Substitutions in an antibody Fv modelled against an oyster C-type lectin domain

The starting design is an antibody Fv that sits with loops of both its heavy chain (HC) and light chain (LC) against a C-type lectin domain-containing protein from Ostreidae. Binding was never measured, and all structures and effects described here are computed predictions.

Target: MSLLRTFNDSRTFCSSLSPPAYVIEVQSQAENDWLLELTATLCEAPNKYWLNGYDTDNSGTFTWINGQNQTTYTNWHTGQPDDFYGIGSEKCIVSSTGFEGVWVDIQCTESRPVVCERNV

Starting design: VH: QVQLQQSGPRLVRPSQTLSLTCAISGDSITSRLVAWNWIRQSPSRGLEWLGYTRVGIIQRNDYAVSVKSRITVNPDTSRNQFTLQLNSVTPEDTALYYCARSENPSYLAYWGQGTLVTVSS VL: QSALTQPASVSGSPGQSITISCTGTSSDVYYYLGGSWYQQHPDKAPKVLLYYVDKRSSGVSSRFSGSKSGNTASLTISGLQAEDQADYHCSSYTDDDRHVFGGGTKLTVL

Predicted starting complex, target first:
Amino acid sequence: MSLLRTFNDSRTFCSSLSPPAYVIEVQSQAENDWLLELTATLCEAPNKYWLNGYDTDNSGTFTWINGQNQTTYTNWHTGQPDDFYGIGSEKCIVSSTGFEGVWVDIQCTESRPVVCERNV
Amino acid sequence: QVQLQQSGPRLVRPSQTLSLTCAISGDSITSRLVAWNWIRQSPSRGLEWLGYTRVGIIQRNDYAVSVKSRITVNPDTSRNQFTLQLNSVTPEDTALYYCARSENPSYLAYWGQGTLVTVSS
Amino acid sequence: QSALTQPASVSGSPGQSITISCTGTSSDVYYYLGGSWYQQHPDKAPKVLLYYVDKRSSGVSSRFSGSKSGNTASLTISGLQAEDQADYHCSSYTDDDRHVFGGGTKLTVL
């Protein structure tokens, strides 16, 4: 079973790997499909995995932390992002791997599993 | 216009397997962002969600904890239908069984007509 | 044993407004956008009235409205009519991608 971490602890975990990595950024349908296939091989229930994006300027929009270019690809759950706990709460993103990898915004202090990736 | 038509036996003996079928018209079982659910209803427990199958990029199934050890929901893409199998039934499994399609997938928009299944000797 | 608690029954007279509550027993029950509401007449399958707390399904009268406060969702029926007499069920889609229902509320129109 994968360890559950807050978003910030997940960033620290990925960056502490050798060589260093970062929390997954899903910038294409192909990468979404890869995440679904990877998580399908785990022996655990479908889950919600941290993505490496958040609202960096409190505008209610999300950007990728590590990506050099912000792509137009999105996979939001219908009605998301909704800022469920109000504007000004930290807004982090998870992929719902149990439902086609759709994105949901949540509080960054929740505990979720993470997939780390590296540039190749 | 999505329609769900249920079929299956109405009487099952204890310890046997309850099997029901839900045929889909007006939609495909492979439609994205939906799930195909079974729900049951009894006077003592009200509505009780049992589980779903979803035929998307990767097929995913999930089940209520209360029945997880005994239930299987299977899609049949060639017949555009899905089935419920509930093993080792007891009289406590007597209920009105519904199939339903959920949307996005948080609400159950389309329901079958219901099948009353009695489990008794 | 339901994660959602509803009153067993409510009643009202024609023209009145009534409210049915639905309270979650833990915070993860209402993780996504709150809950949904279903109307069920005798011998009929449930029919979705509201989803995402307050969004009306197609063809549902504006007399039906929804709200939430904390872990409690509410269905309000204004201008009560005889045909509103039915069972009403709340439901939520939980954080682990499962559905839960309340115990149901029987509405009697006096």
């Amino acid at each position: 079973m994968s360890l559950l971490r807050t978003f910030n602890d997940s960033r620290t975990f990925c960056s502490s790997l050798s060589p260093p990595a970062y929390v997954i950024e899903v910038q294409s349908q192909a990468e979404n499909d890869w995440l679904l296939e990877l998580t399908a091989t785990l022996c655990e229930a479908p889950n919600k995995y941290w993505l490496n994006g958040y609202d960096t300027d409190n505008s209610g929009t999300f950007t990728w932390i590590n990506g050099q270019n912000q792509t137009t690809y999105t996979n939001w759950h219908t009605g998301q992002p909704d800022d469920f706990y109000g504007i000004g709460s930290e807004k982090c993103i998870v992929s719902s791997t149990g439902f086609e990898g759709v994105w949901v915004d949540i509080q960054c202090t929740e505990s979720r599993p993470v997939v780390c990736e590296r540039n190749v | 216009q999505v329609q769900l038509q249920q079929s299956g036996p109405r009487l099952v003996r204890p310890s046997q397997t309850l099997s029901l079928t839900c045929a889909i018209s007006g939609d495909s079982i492979t439609s994205r962002l939906v799930a195909w659910n079974w729900i049951r209803q009894s006077p003592s427990r009200g509505l009780e969600w049992l589980g779903y199958t979803r035929v998307g990029i990767i097929q995913r199934n999930d089940y209520a904890v209360s029945v997880k050890s005994r239930i299987t929901v299977n899609p049949d893409t060639s017949r555009n239908q899905f089935t419920l199998q509930l093993n080792s039934v007891t009289p406590e499994d007597t209920a009105l069984y519904y199939c339903a399609r959920s949307e996005n997938p948080s609400y159950l928009a389309y329901w079958g007509q219901g099948t009353l299944v009695t489990v008794s000797s | 044993q339901s994660a959602l608690t509803q009153p067993a029954s409510v009643s009202g007279s024609p023209g009145q407004s009534i409210t049915i509550s639905c309270t979650g027993t833990s915070s993860d029950v209402y993780y996504y956008l709150g809950g949904s509401w279903y109307q069920q007449h005798p011998d009929k399958a449930p029919k979705v009235l509201l989803y995402y707390v307050d969004k009306r399904s197609s063809g549902v009268s504006s007399r039906f409205s929804g709200s939430k406060s904390g872990n409690t969702a509410s269905l309000t029926i204004s201008g009560l009519q005889a045909e509103d007499q039915a069972d009403y069920h709340c439901s939520s889609y939980t954080d682990d991608d499962r559905h839960v229902f309340g115990g149901g509320t029987k509405l009697t129109v006096l």

Numbering is sequential along each chain, and residues without an HC or LC label belong to the target. HC Ile57 and HC Ile58 rest on the target helix spanning Asp33 to Ala40. HC Leu33, HC Arg54 and HC Pro105 gather around Phe99, while HC Asn104 reaches His77 and Thr78. The light chain meets Val104 and Glu110 and forms salt bridges with Lys48 and Arg112.

Scoring HC Asn104Val/LC Tyr31Ile/LC Asp97Ser suggests poorer predicted binding than the starting design. The substitutions remove the groups that hydrogen-bond to Thr78 and Glu110 and the charge that pairs with Lys48. These polar losses may be the cause, but the variant cannot be placed reliably on the target.

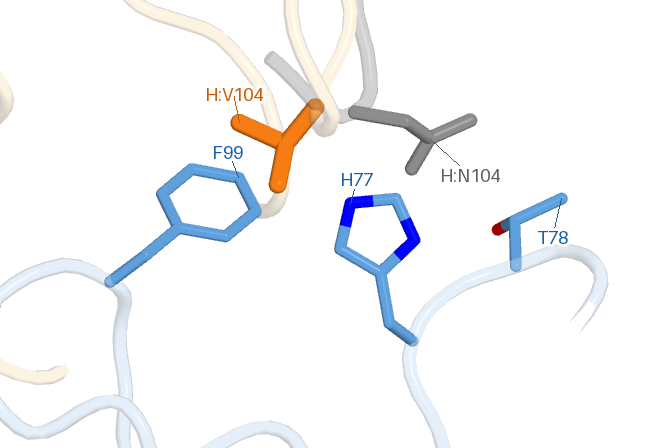
HC Asn104Val laid onto the starting pose near target His77, Thr78 and Phe99, with the old side chain gray, the new one orange and target residues blue. The close-ups each come from a single predicted structure, whose polar contacts are dashed; a bond that most other predictions lack is treated as absent in the text.

Against the target, HC Ile57Pro/LC Tyr31Ala/LC Gly34Asn makes for a worse predicted binder, with no dependable pose. Proline could distort the loop that lies against Asp33 and Leu36, and alanine lacks the ring and hydroxyl that meet Ile106 and Glu110. LC Gly34 has no consistent contact to lose.

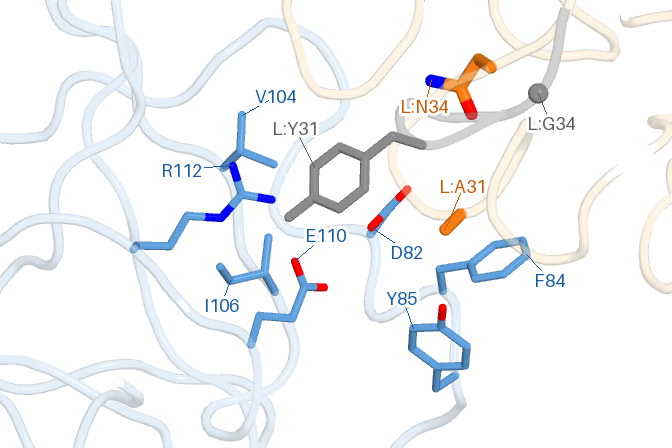
LC Tyr31Ala/LC Gly34Asn with target Phe84, Val104, Ile106 and Glu110.

For the HC Leu33Ile/HC Ile58Trp/HC Asn104Gln variant, the computed strength of binding shrinks. Its placement is uncertain, so the new contacts are unknown. Tryptophan may crowd Glu37 and Ala40, while the subtler substitutions may disturb the fit at Phe99 and Thr78.

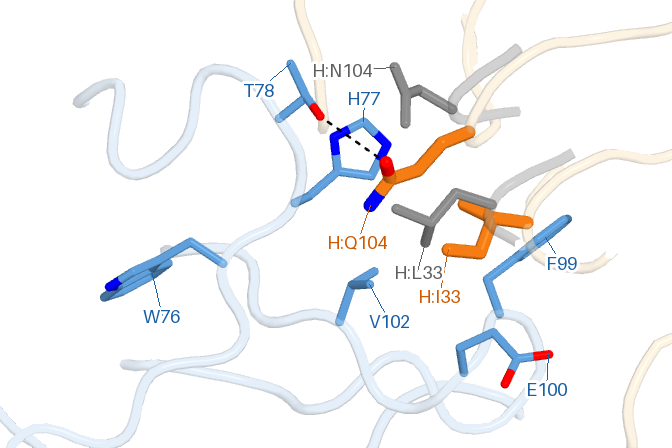
HC Leu33Ile/HC Asn104Gln with target His77, Thr78, Phe99 and Glu100.

The modelled interface after HC Arg32Tyr/HC Leu33Val/HC Asn104Thr is plausibly less stable. HC Arg32 only grazes Glu100, whereas the other two positions lie against Phe99, Glu100 and Thr78. Shorter, branched side chains might fall short of these partners, though no trustworthy pose is available to check this.

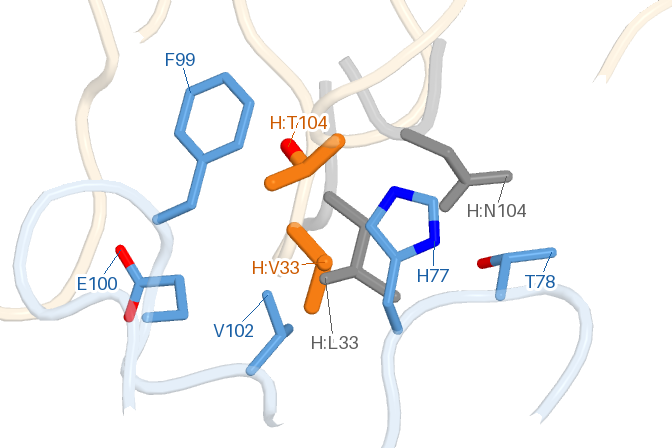
HC Leu33Val/HC Asn104Thr with target His77, Thr78, Phe99 and Glu100.

Scoring LC Gly35Val suggests essentially unchanged predicted binding. Neither residue keeps a contact with the target, and a new contact between LC Leu33 and Gln80 brings no evident benefit. The substitution is not kept.

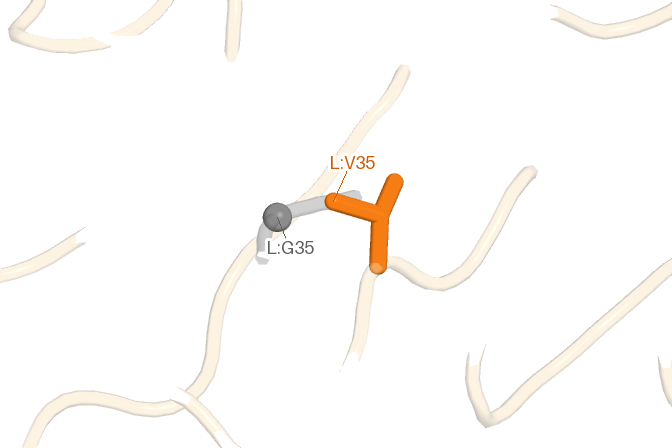
LC Gly35Val, with no target residue close enough to draw.

HC Arg54Lys/HC Asn104Arg is predicted to make a worse binder, and its position on the target is unresolved. Lysine retains the charge that pairs with Glu100 but may miss the hydrogen bond to the Gly98 backbone. Arginine may be too long for the place beside His77 and Thr78.

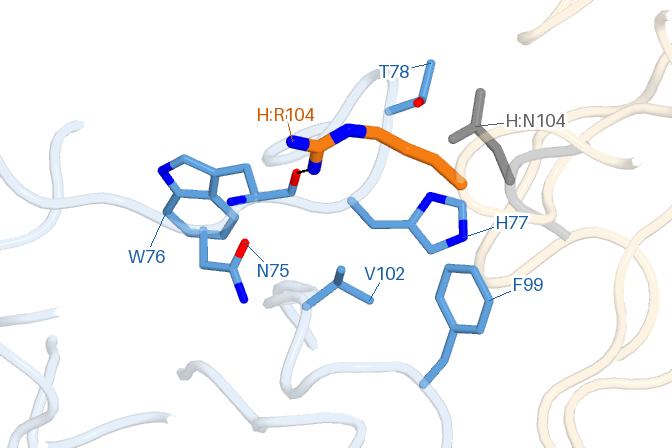
HC Asn104Arg with target Trp76, His77, Thr78 and Phe99.

For LC Tyr31Trp/LC Gly34Ala/LC Tyr52Glu, the expected strength of binding falls, again without a reliable pose. Tryptophan lacks the hydroxyl that bonds to Glu110, alanine restricts a flexible backbone, and glutamate adds charge where tyrosine brushes His77 and Thr78. Any of these could contribute.

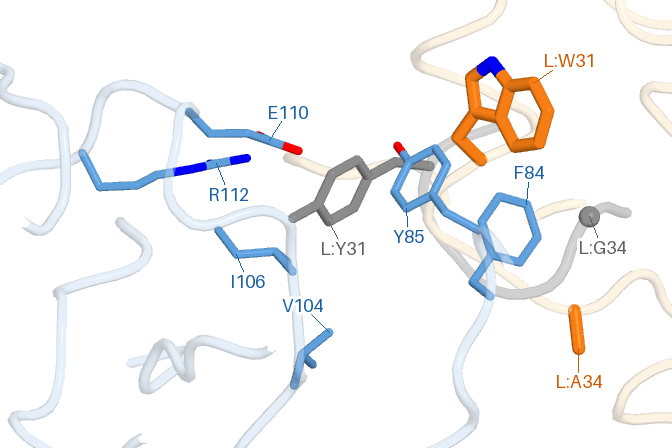
LC Tyr31Trp/LC Gly34Ala with target Phe84, Ile106, Glu110 and Arg112.

The modelled interface after HC Arg54Asn/HC Ile57Val is plausibly more stable, and this variant replaces the starting design as the current lead. Asparagine trades the salt bridge with Glu100 for a hydrogen bond and stays against Phe99. HC Tyr52 takes over bonding to the Gly98 backbone, and HC Arg60 gains a bond to Thr39. Valine keeps Asp33 and Leu36 and adds Glu37. Smaller side chains may let the loop settle closer, although their separate effects are unknown.

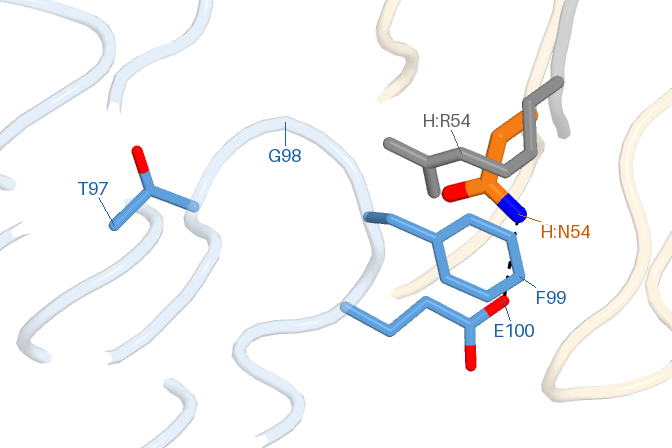
HC Arg54Asn with target Thr97, Gly98, Phe99 and Glu100.

Scoring LC Tyr32Leu suggests poorer predicted binding. In the current lead the tyrosine spans Phe84 and Val104, whereas leucine reaches only Val104, and HC Arg60 also leaves Ala40. A flat, polar ring may suit this surface better than a branched aliphatic group.

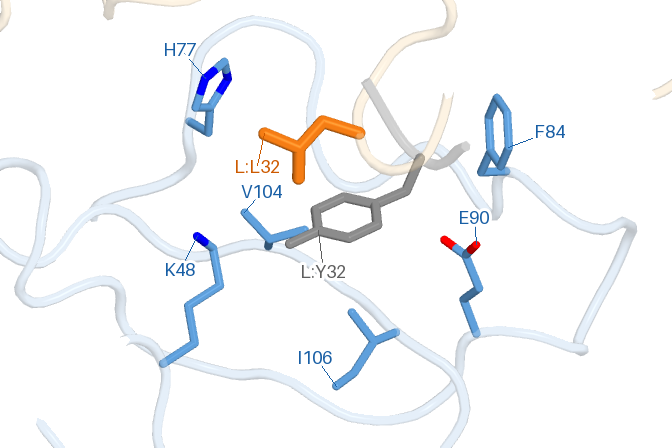
LC Tyr32Leu with target Lys48, Phe84 and Val104.

Against the target, HC Tyr52His makes for a worse predicted binder. Histidine loses the hydrogen bond to the Gly98 backbone, and HC Arg60 parts from Thr39 and Ala40. The longer reach of tyrosine probably helps seat the whole loop.

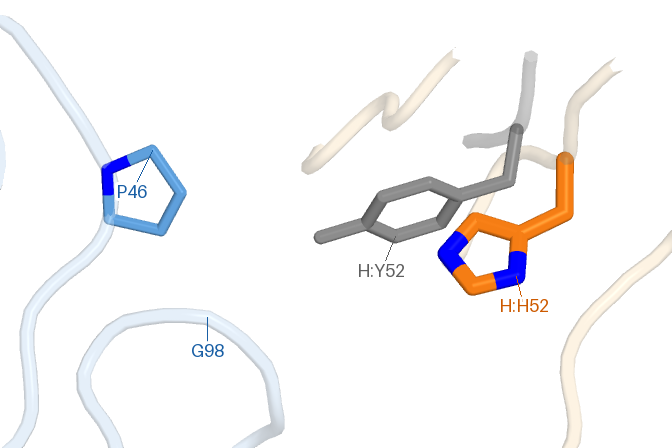
HC Tyr52His with target Pro46 and Gly98.

For the HC Ile58Val/HC Arg60Tyr/HC Pro105Phe variant, the predicted strength of binding grows, and all three substitutions are carried forward. Valine meets Glu37 and Ala40, where isoleucine had come to rest on Leu36. Tyrosine lies along Thr97 and Gly98 without arginine's hydrogen bonds, and phenylalanine covers Glu100 as well as Phe99. HC Tyr52 and LC Tyr93 also close on Phe99, while HC Leu33 leaves it and HC Asn104 loses its bond to Thr78. Fuller burial of the Phe99 ring may outweigh the lost polar contacts.

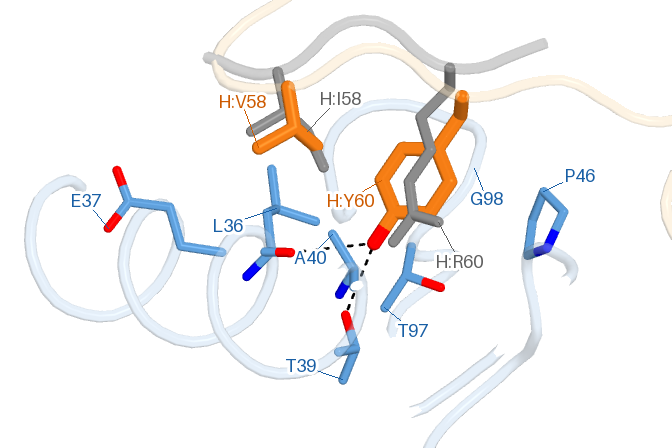
HC Ile58Val/HC Arg60Tyr with target Leu36, Glu37, Ala40, Thr97 and Gly98.

The computed interface after LC Tyr93Leu is plausibly more stable, and this variant becomes the current lead. Both side chains touch Phe99, so the contacts do not explain the gain. Leucine may simply fit more easily beside the ring.

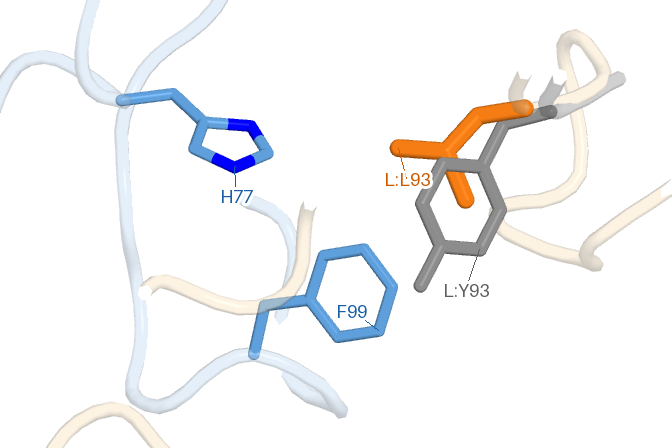
LC Tyr93Leu with target His77 and Phe99.

Scoring LC His99Thr suggests about the same predicted binding, and the current lead stands. Neither side chain engages the target consistently, and an added contact between LC Tyr31 and Ile106 makes no clear difference.

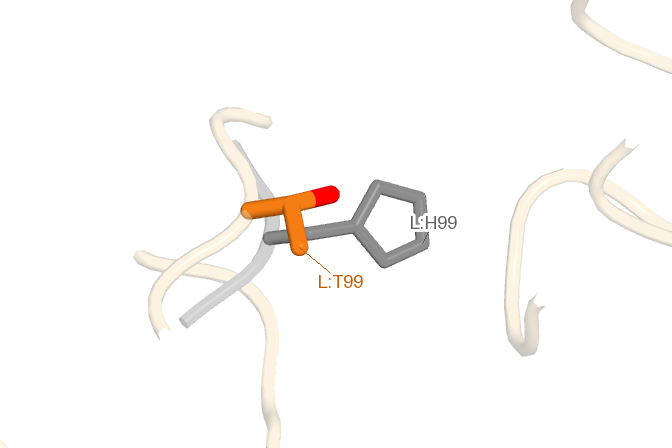
LC His99Thr, with no target residue near enough to show.

LC Asp97Trp makes for a far worse predicted binder. Aspartate forms a salt bridge with Lys48 and a hydrogen bond with Ser96. Tryptophan gives up both and spreads over His77, Phe99, Val102 and Val104. LC Leu93 also loses Phe99, HC Asp62 loses Pro46, and HC Tyr60 loses its bond to the Ala40 backbone. Added hydrophobic surface apparently cannot replace a small, well-paired acid here.

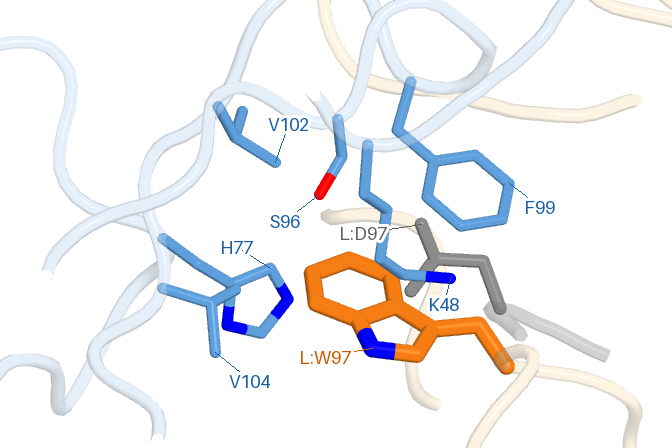
LC Asp97Trp with target Lys48, His77, Ser96, Phe99 and Val104.

For HC Tyr60Phe/HC Phe105Arg/LC Tyr32Thr, the computed strength of binding shrinks sharply. In the current lead HC Tyr60 hydrogen-bonds to Thr39 and the backbones of Leu36 and Ala40, and phenylalanine loses these bonds. Threonine gives up Lys48, Gln80 and Val104 and merely skims Phe84. Arginine keeps Phe99 but loses Glu100, while HC Tyr52 and LC Leu93 withdraw from Phe99. A charge may disrupt that hydrophobic cluster, but its effect is not isolated.

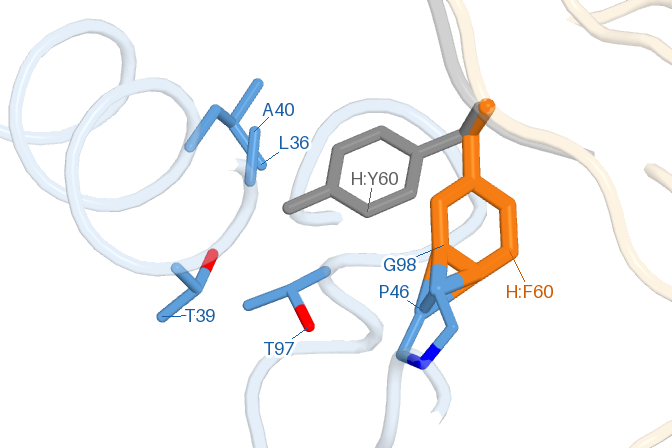
HC Tyr60Phe with target Leu36, Thr39, Ala40, Pro46 and Gly98.

The modelled interface after HC Tyr60Gln/LC Tyr32His/LC Leu93Ile is plausibly as stable as before, and the current lead is retained. Glutamine keeps only Gly98, histidine keeps only Val104, and isoleucine scarcely reaches Phe99. The thinner contacts do not explain this tolerance. It does suggest that the lost tyrosine hydrogen bonds alone do not account for the preceding variant's steep decline.

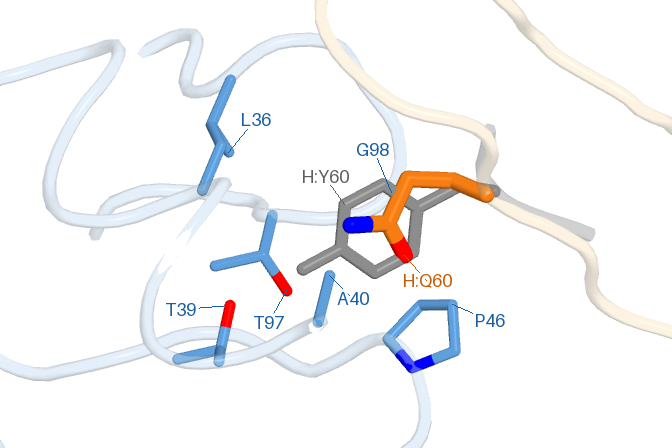
HC Tyr60Gln with target Leu36, Thr39, Ala40, Pro46 and Gly98.

Scoring HC Asn104Leu/LC Tyr30Ser suggests far poorer predicted binding. Leucine turns to Phe99, the hydrogen bond from this position's backbone to His77 disappears, and serine cannot keep tyrosine's contact with Phe84. The pose shifts, moving HC Phe105 off Glu100 and onto His77, Val102 and Val104. Either substitution could release an anchor that orients the Fv.

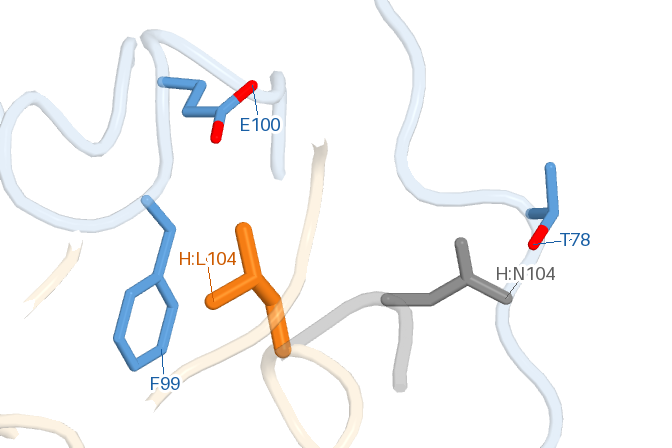
HC Asn104Leu with target Thr78, Phe99 and Glu100.

The best design overall carries HC Arg54Asn/HC Ile57Val/HC Ile58Val/HC Arg60Tyr/HC Pro105Phe/LC Tyr93Leu. It is predicted to bind far better than the starting design, with moderate confidence in the modelled interface.

Final design: VH: QVQLQQSGPRLVRPSQTLSLTCAISGDSITSRLVAWNWIRQSPSRGLEWLGYTNVGVVQYNDYAVSVKSRITVNPDTSRNQFTLQLNSVTPEDTALYYCARSENFSYLAYWGQGTLVTVSS VL: QSALTQPASVSGSPGQSITISCTGTSSDVYYYLGGSWYQQHPDKAPKVLLYYVDKRSSGVSSRFSGSKSGNTASLTISGLQAEDQADYHCSSLTDDDRHVFGGGTKLTVL

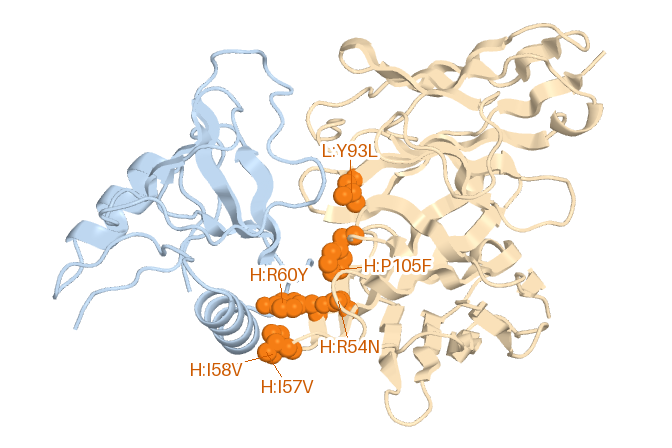
The whole final complex, with the target pale blue, the binder pale orange and side chains that differ from the start as orange spheres.

The predictions favor a binder that surrounds target Phe99 with aromatic and aliphatic side chains, here HC Tyr52, HC Phe105 and LC Leu93, and supplies polar partners around that core. Single substitutions give the clearest support to aspartate at LC 97 for Lys48 and Ser96, tyrosine at HC 52 for the Gly98 backbone, leucine over tyrosine at LC 93, and a ring over leucine at LC 32 beside Val104. Combined substitutions favor asparagine at HC 54 beside Glu100 and compact valines at HC 57 and HC 58 against the helix. Tyrosine at HC 60 links that helix to the Gly98 loop, although glutamine is tolerated in one combination.

The predictions disfavor a bulky hydrophobic residue at LC 97, a shorter ring at HC 52 and, less certainly, a positive charge at HC 105. They also favor retaining HC Asn104, LC Tyr30 and LC Tyr31, since every variant replacing one of them fares worse, though always alongside other substitutions.